# Shaping a minibinder for a SLAP domain-containing protein

The target is a SLAP domain-containing protein from Bacillaceae, and the sequence here may be just one domain of it. Its binding site combines helical residues, a stretch of sheet and the loops beside them.

Target: MQQLRFEDAWERTLADEDRAEIIRLFSEYTGSGERFIPVRIAVNHQGDLLVTVIVQNTSTGFSEFKNKQLVYEEAEELVAKHIFSIDQLHLPPETSMPWTLIFPPRTIQKNPQLNGLLRELKG

Starting binder, 80 residues: MKRRKYKILDIKPLGFDEEEGEYIAKVKGSNSSSPRFARIDPDGKIISVSSDEEEDEDEEYEELSEQEVAIIEFALDRIQ

Co-folded model of the target and the binder:
């Protein structure tokens, strides 16, 4: 059975309203098989693009999140691309966890409209 | 010499000071049951922690993680 886990920083910092939304989205999309369940997109005061998703490992083995090239696209057009290695996202079997993927300003190629989707590039 | 560092246990973001480039939040530290005000830079460093009465300059706090800073921004975006 797929389980939702929160990393320690998330447990201490996440507002009740945001926690409830993440739990609801997880329950709604559990069993979908999607790698990234979209939650929210924002730009911070430093100009970083913050793409918050629930990352899912739907397999029966541990997953790694190392050297993953991720793209954020709007209307199927590239907006940002960056390579991530995130030790916290080495997830146990059948485990989901929220995470914010941070795209630095230098990796952003177009002004974001904050309505896009995250996906992994295979190669 | 050994330095004691406290932990931030709860964070309620209030805003961002554009002039100083710092987040302002109401926090609870491991060293007090009373909420206090913190100034936090974008790298997660706790710049200051104060109350209405006085700032304790001898207190040092563990830095916030990149994810904690992102969650602060997340909450500020919703509030506005």
């Amino acid at each position: 059975m797929q389980q939702l886990r929160f990393e320690d920083a998330w447990e201490r910092t996440l507002a009740d309203e945001d926690r409830a939304e993440i739990i609801r989205l997880f329950s709604e999309y559990t069993g979908s098989g999607e790698r990234f369940i979209p939650v929210r997109i924002a730009v911070n005061h430093q100009g970083d693009l913050l793409v918050t998703v629930i990352v899912q490992n739907t397999s029966t083995g541990f997953s790694e999140f190392k050297n993953k090239q991720l793209v954020y696209e709007e209307a199927e057009e590239l907006v940002a691309k960056h390579i991530f290695s995130i030790d916290q996202l080495h997830l146990p079997p059948e485990t989901s966890m929220p995470w914010t993927l941070i795209f630095p300003p230098r990796t952003i190629q177009k002004n974001p409209q904050l309505n896009g989707l995250l996906r992994e590039l295979k190669g | 010499m050994k330095r004691r560092k406290y932990k931030i246990l709860d964070i309620k973001p209030l805003g961002f000071d554009e002039e100083e480039g710092e987040y302002i939040a109401k926090v609870k530290g491991s060293n007090s049951s009373s909420p206090r005000f913190a100034r936090i830079d974008p790298d997660g460093k706790i710049i200051s922690v104060s109350s209405d009465e006085e700032e304790d300059e001898d207190e040092e706090y563990e830095e916030l993680s990149e994810q904690e800073v992102a969650i602060i921004e997340f909450a500020l975006d919703r509030i506005q």

Every structure and outcome here is a computational prediction, and none comes from an assay. Each trial makes one or more swaps in the binder and is compared with the template, the best design up to that point.

## The target's H45 loop and the binder's helix

Problem: Assume F16L is introduced. Is binding predicted to drop?

Solution: Yes, it's predicted to drop sharply. Binder F16, on the first strand, rests against target H45. With leucine, the complex can't be modelled reliably. Leucine is still hydrophobic, so the histidine may need a flat ring to lean on.

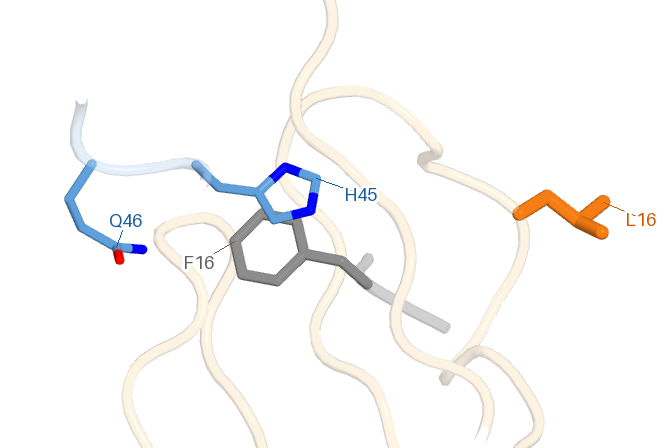
F16L overlaid on the template's pose near target H45 and Q46, with the old side chain gray, the new one orange and target residues blue. These views use one predicted model apiece and draw its polar contacts as dashes; the description keeps to bonds found in a majority of the models.

Problem: What's I11W+F16N+Q67N likely to do to predicted binding?

Solution: Likely diminish it greatly. In the template, binder I11 touches target T13 and F16 meets H45, while Q67, on the binder's helix, hydrogen-bonds to target W10 and the T100 backbone. No dependable pose emerges. Asparagine may be too short for Q67's bonds, but three swaps share the blame.

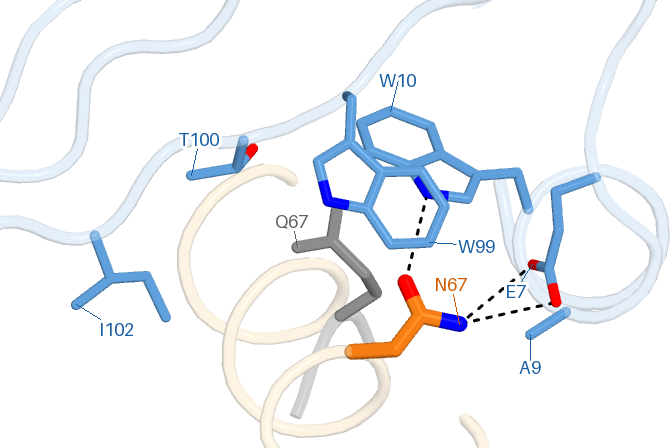
Q67N among target W10, W99 and T100.

Problem: How would you sum up the predicted effect of Q67M+E68Y+R78Y?

Solution: Much reduced predicted binding, with no trustworthy pose. Methionine lacks Q67's hydrogen-bonding amide. The tyrosines remove the charges behind two sets of salt bridges: binder E68 with target R12, and binder R78 with target E17 and D18. Their separate costs are unknown.

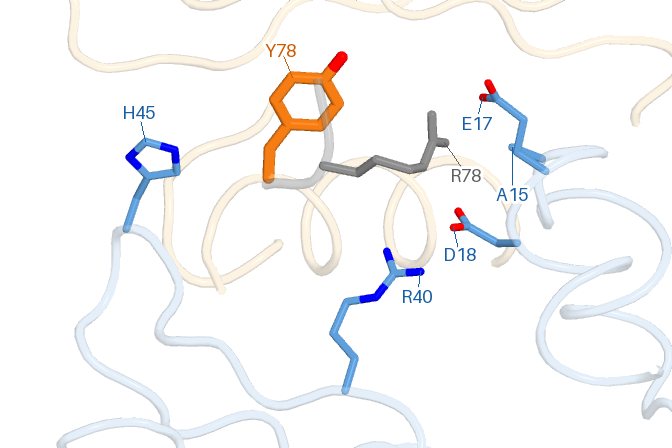
R78Y overlaid on the template's pose near target E17, D18 and R40.

Problem: Is this binder improved by E18H?

Solution: It appears not; predicted binding worsens badly. Binder E18 hydrogen-bonds from a loop to target H45, and the variant finds no convincing placement. A carboxylate may suit H45 better than a second histidine does.

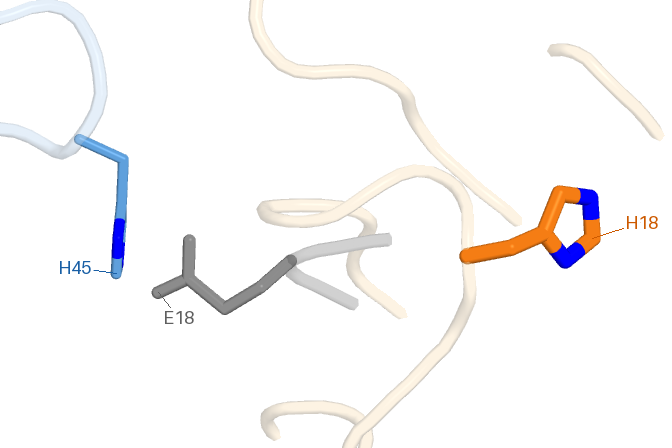
E18H overlaid on the template's pose beside target H45.

## Along the helix, from target W10 to R40

Problem: Suppose we make I71F. Is binding predicted to fall?

Solution: Yes, it's predicted to fall. Binder I71 sits against target W10, T13 and L14, and phenylalanine touches the same residues. The contacts don't explain the loss, though the bulkier side chain may fit less comfortably.

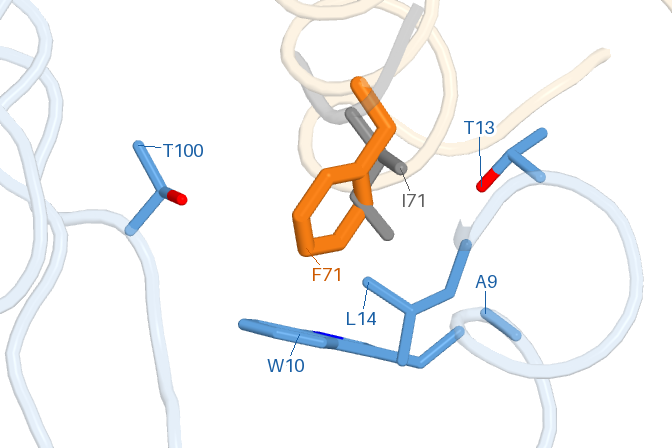
I71F against target W10, T13 and L14.

Problem: What should we expect from E68A+A70I+F74Y?

Solution: Binding is predicted to weaken. Binder A68 gives up the salt bridge to target R12, while I70 adds target L50 and I102 to its T100 contact. Binder Y74 keeps target R40 but trades D18, V39 and T52 for A42 and L50. Binder P42 and E73 also lose their packing, so the added bulk may nudge the binder out of place.

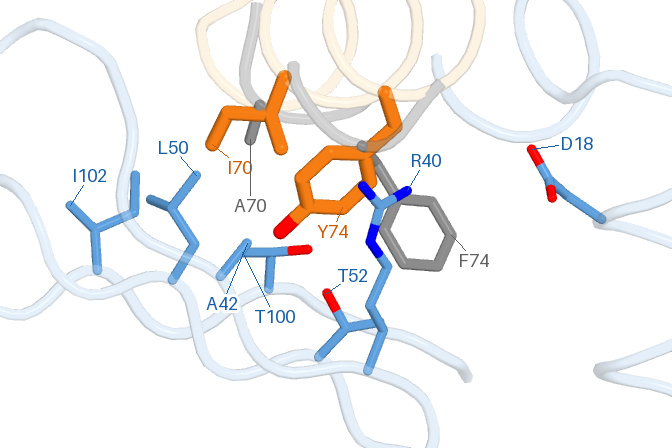
F74Y and A70I near target R40, A42, L50, T100 and I102.

Problem: What's the predicted consequence of E18W+E66P+R78E?

Solution: Greatly reduced binding is expected, with no reliable pose. Tryptophan replaces the binder's acidic partner for target H45. Proline could distort the helix where binder E66 meets target I102. Binder E78 would put a negative charge by target E17 and D18, which arginine attracted. Any of these could matter.

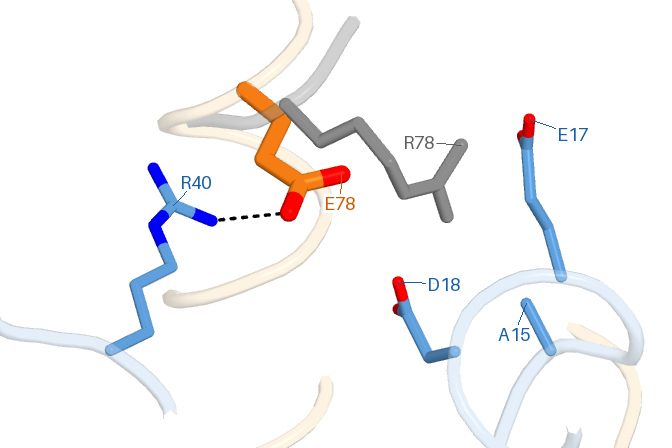
R78E near target E17, D18 and R40.

## The rim, at target T13 and H45

Problem: Does I11A improve the binder?

Solution: It appears not; predicted binding stays about level. Binder I11, on the first strand, leans on target T13, and alanine makes no lasting contact. That bit of hydrophobic packing seems dispensable.

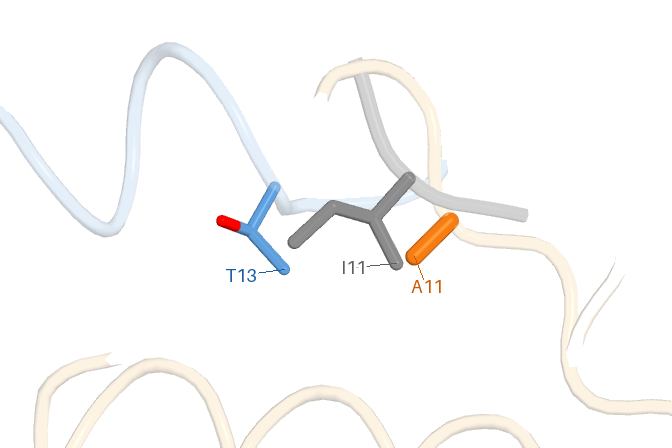
I11A beside target T13.

Problem: Assume F16E+Q67L+R78W goes in. Is binding predicted to drop?

Solution: Yes, it's predicted to drop steeply, leaving no credible pose. The binder loses its ring against target H45, its amide for target W10 and T100, and its positive charge for target E17 and D18. The effects can't be separated.

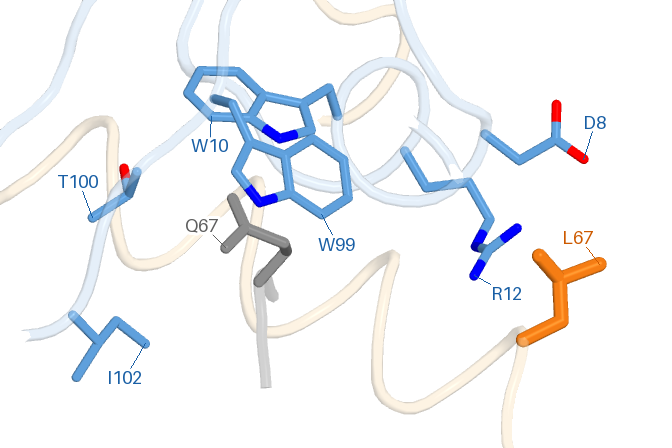
Q67L overlaid on the template's pose near target W10, W99 and T100.

Problem: What's E18D likely to do to modelled binding?

Solution: Likely diminish it severely, and the complex can't be placed with confidence. Aspartate keeps the charge but is a carbon shorter, so binder E18's bond to target H45 probably depends on reach as well.

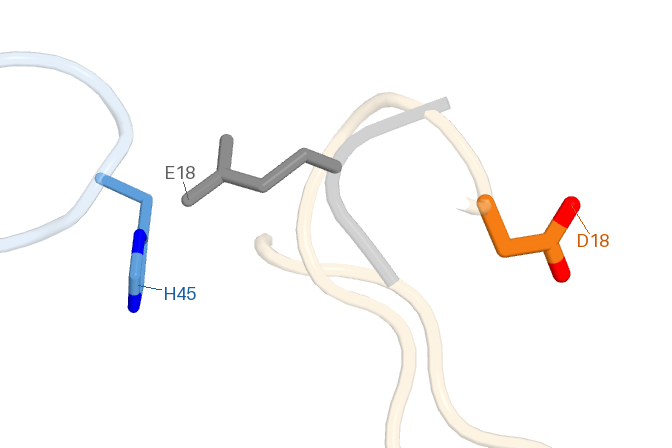
E18D overlaid on the template's pose beside target H45.

Problem: How would you summarise the predicted effect of E68Q?

Solution: Enhanced binding, as modelled. Binder E68 touches target A9 and forms a salt bridge with R12. Glutamine gives up that bridge, keeps A9, and both contacts and hydrogen-bonds to target T13. An amide can donate as well as accept hydrogen bonds, which may suit this spot better than an exposed charge pair. This becomes the template.

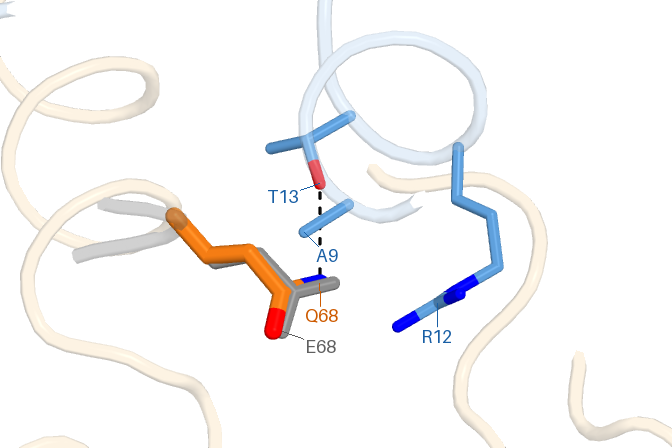
E68Q near target A9, R12 and T13.

## The target's sheet and its neighbours

Problem: Is the binder improved by L9I+E73T+F74W?

Solution: It appears not; predicted binding worsens. Binder I9 meets target R12 more fully than leucine did. Binder T73 still touches target N44 and L50 but loses glutamate's hydrogen bond to H45. Binder W74 leaves target V39, reaches W10 and L14, and hydrogen-bonds to T52. The lost bond or the larger ring may outweigh the gains.

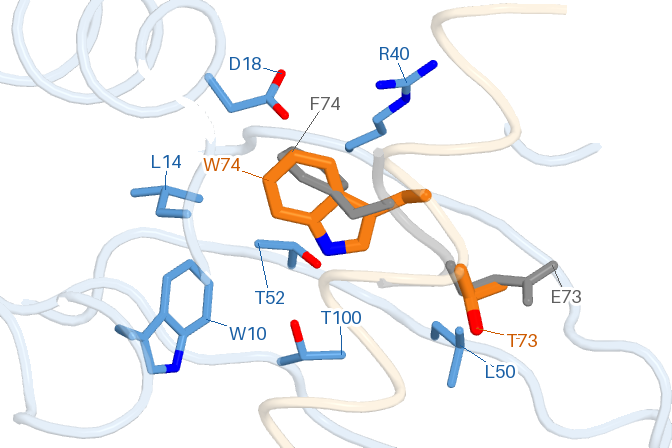
F74W and E73T near target W10, L14, R40, L50 and T52.

Problem: Suppose F16N is introduced alone. Is binding predicted to drop?

Solution: Yes, it's predicted to drop a long way. Asparagine loses target H45 and finds no stable replacement. The binder shifts: its K5 and K7 engage target R12, and K7 pairs with target D16, while its I11 and P42 leave target T13 and Q46. F16's ring seems to help fix the whole pose.

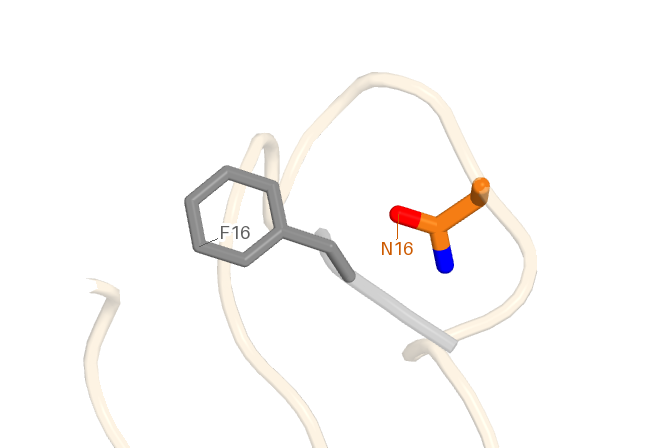
F16N, with the old binder overlaid on the new pose and no target residue near enough to draw.

Problem: What's the likely effect of I8N+Q67M+D77W?

Solution: Binding is predicted to be much weaker, with no dependable pose. Binder I8 and D77 only graze target R12 and R40, respectively, whereas Q67 hydrogen-bonds to target W10 and the T100 backbone. Losing its amide is a plausible cause, though the other swaps could contribute.

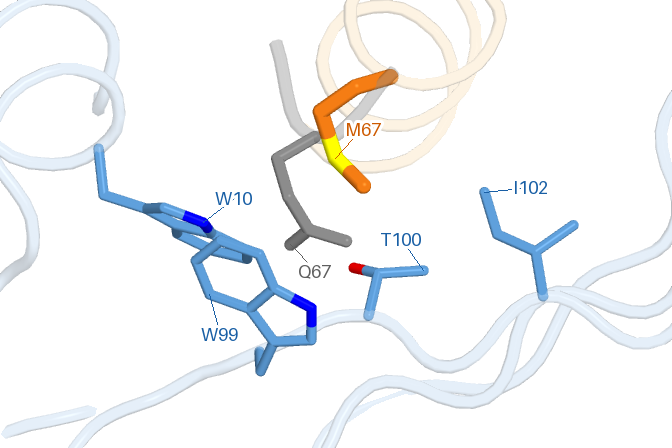
Q67M among target W10, W99, T100 and I102.

Problem: What's the predicted consequence of I71H+A75Q+D77Q?

Solution: Enhanced binding is expected. Binder H71 keeps target W10 and L14 but lets go of T13. Binder Q75 brushes target A15 as well as D18, and Q77 hydrogen-bonds to the target's V43 backbone, where aspartate merely skimmed R40.

Nearby, binder Q67 settles against target W10 and Q68 bonds to the A9 backbone. Binder F74 gains target I41 but loses D18, V39 and its backbone bond to R40. The new hydrogen bonds may help, though no swap can take sole credit. All three enter the template.

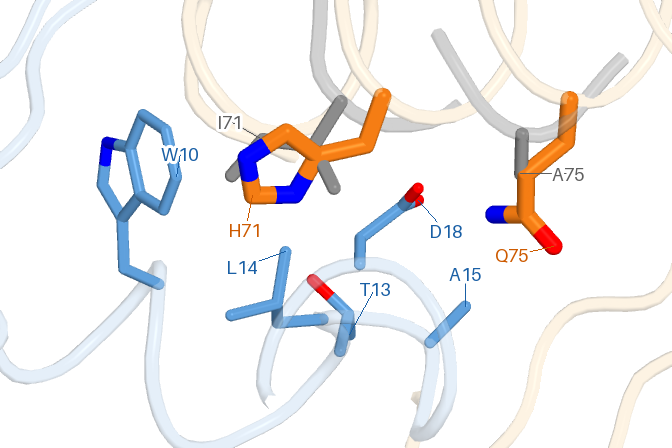
I71H and A75Q near target W10, T13, L14, A15 and D18.

## The binder's strands and loops beside the helix

Problem: Is this binder improved by F16V+E62K+H71F?

Solution: It appears not; predicted binding is far worse, and no reliable pose forms. Valine removes the ring facing target H45. Lysine brings a like charge to a binder loop that grazes target R12. Phenylalanine replaces the polar ring against target W10 and L14. Each could hurt.

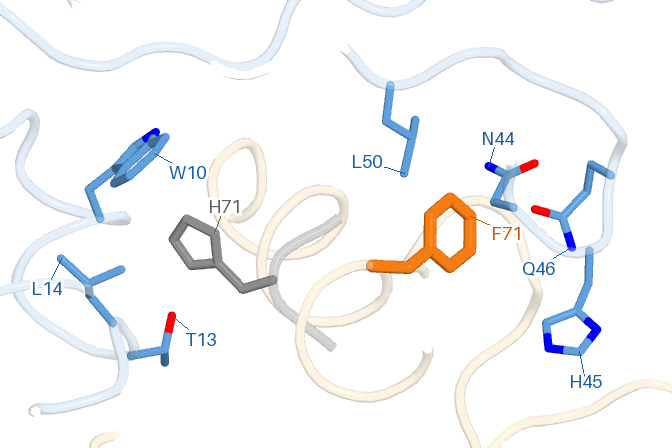
H71F overlaid on the template's pose near target W10, T13 and L14.

Problem: Assume F16M+Y23V+E73N is introduced. Is binding predicted to fall?

Solution: Yes, it's predicted to fall heavily. Binder M16 still touches target H45, but V23, on the second strand, loses tyrosine's contact with it. Binder N73 keeps target N44 and L50, while Q68 loses its bonds to target A9 and T13. Removing both rings around H45 may loosen the interface, though this trial doesn't isolate that.

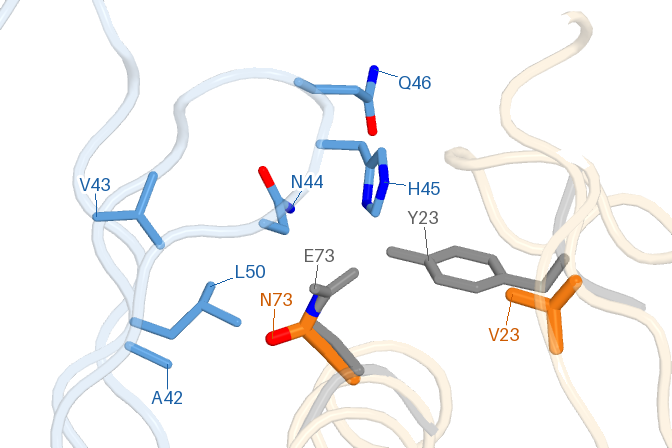
E73N and Y23V near target N44, H45 and L50.

Problem: What's D10S+I11V+P35E likely to do to predicted binding?

Solution: Likely enhance it. Binder positions 10, on the first strand, and 35, in a loop, have no lasting target contact before or after, and V11 drops isoleucine's contact with target T13. Elsewhere, binder H71 gains T13 and hydrogen-bonds to target R40 and the W10 backbone, while binder A70 leaves target T100. The benefit seems indirect, and the contacts don't reveal which swap causes it. All three are kept.

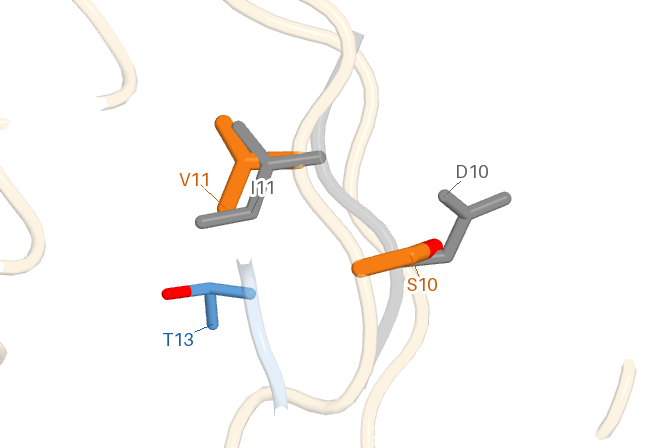
I11V and D10S near target T13.

## What the target wants

That last template is the best design overall, predicted to bind far better than the start, with a confidently modelled interface. It carries D10S+I11V+P35E+E68Q+I71H+A75Q+D77Q.

Final binder: MKRRKYKILSVKPLGFDEEEGEYIAKVKGSNSSSERFARIDPDGKIISVSSDEEEDEDEEYEELSEQQVAHIEFQLQRIQ

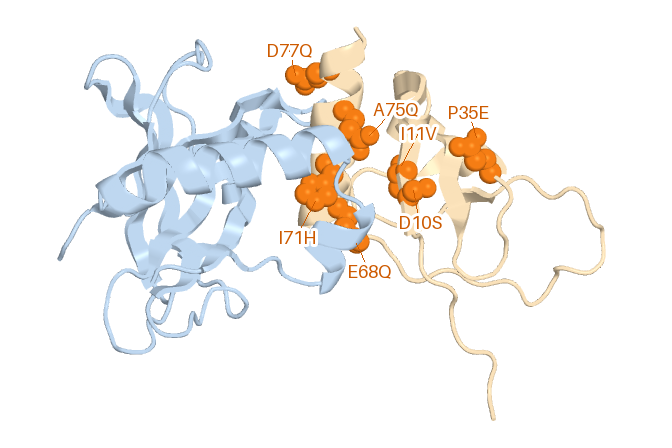
The final complex, with the target pale blue, the binder pale orange and side chains changed from the start as orange spheres.

Around target H45, the predictions favor phenylalanine at binder position 16 and full-length glutamate at 18. Single swaps at either cost a great deal of predicted binding, even conservative ones. Binder Y23 supplies another ring there.

Along the binder's helix, they favor polar side chains that both pack and hydrogen-bond: Q67 for target W10 and T100, Q68 for A9 and T13, H71 for W10 and R40, and Q77 for the V43 backbone. Binder E73 and F74 cover the target's sheet, and R78 complements acidic target E17 and D18. Of these helix preferences, only glutamine at 68 is established by a swap made alone; most of the evidence comes from combinations.

The predictions argue against phenylalanine at binder position 71 and, less directly, against larger rings at 74 or replacing Q67 or R78. Binder position 11 can be small. Extra hydrophobic bulk brings no predicted gain in these trials, and the favored design keeps its grip on target H45 while adding well-placed hydrogen bonds along the helix.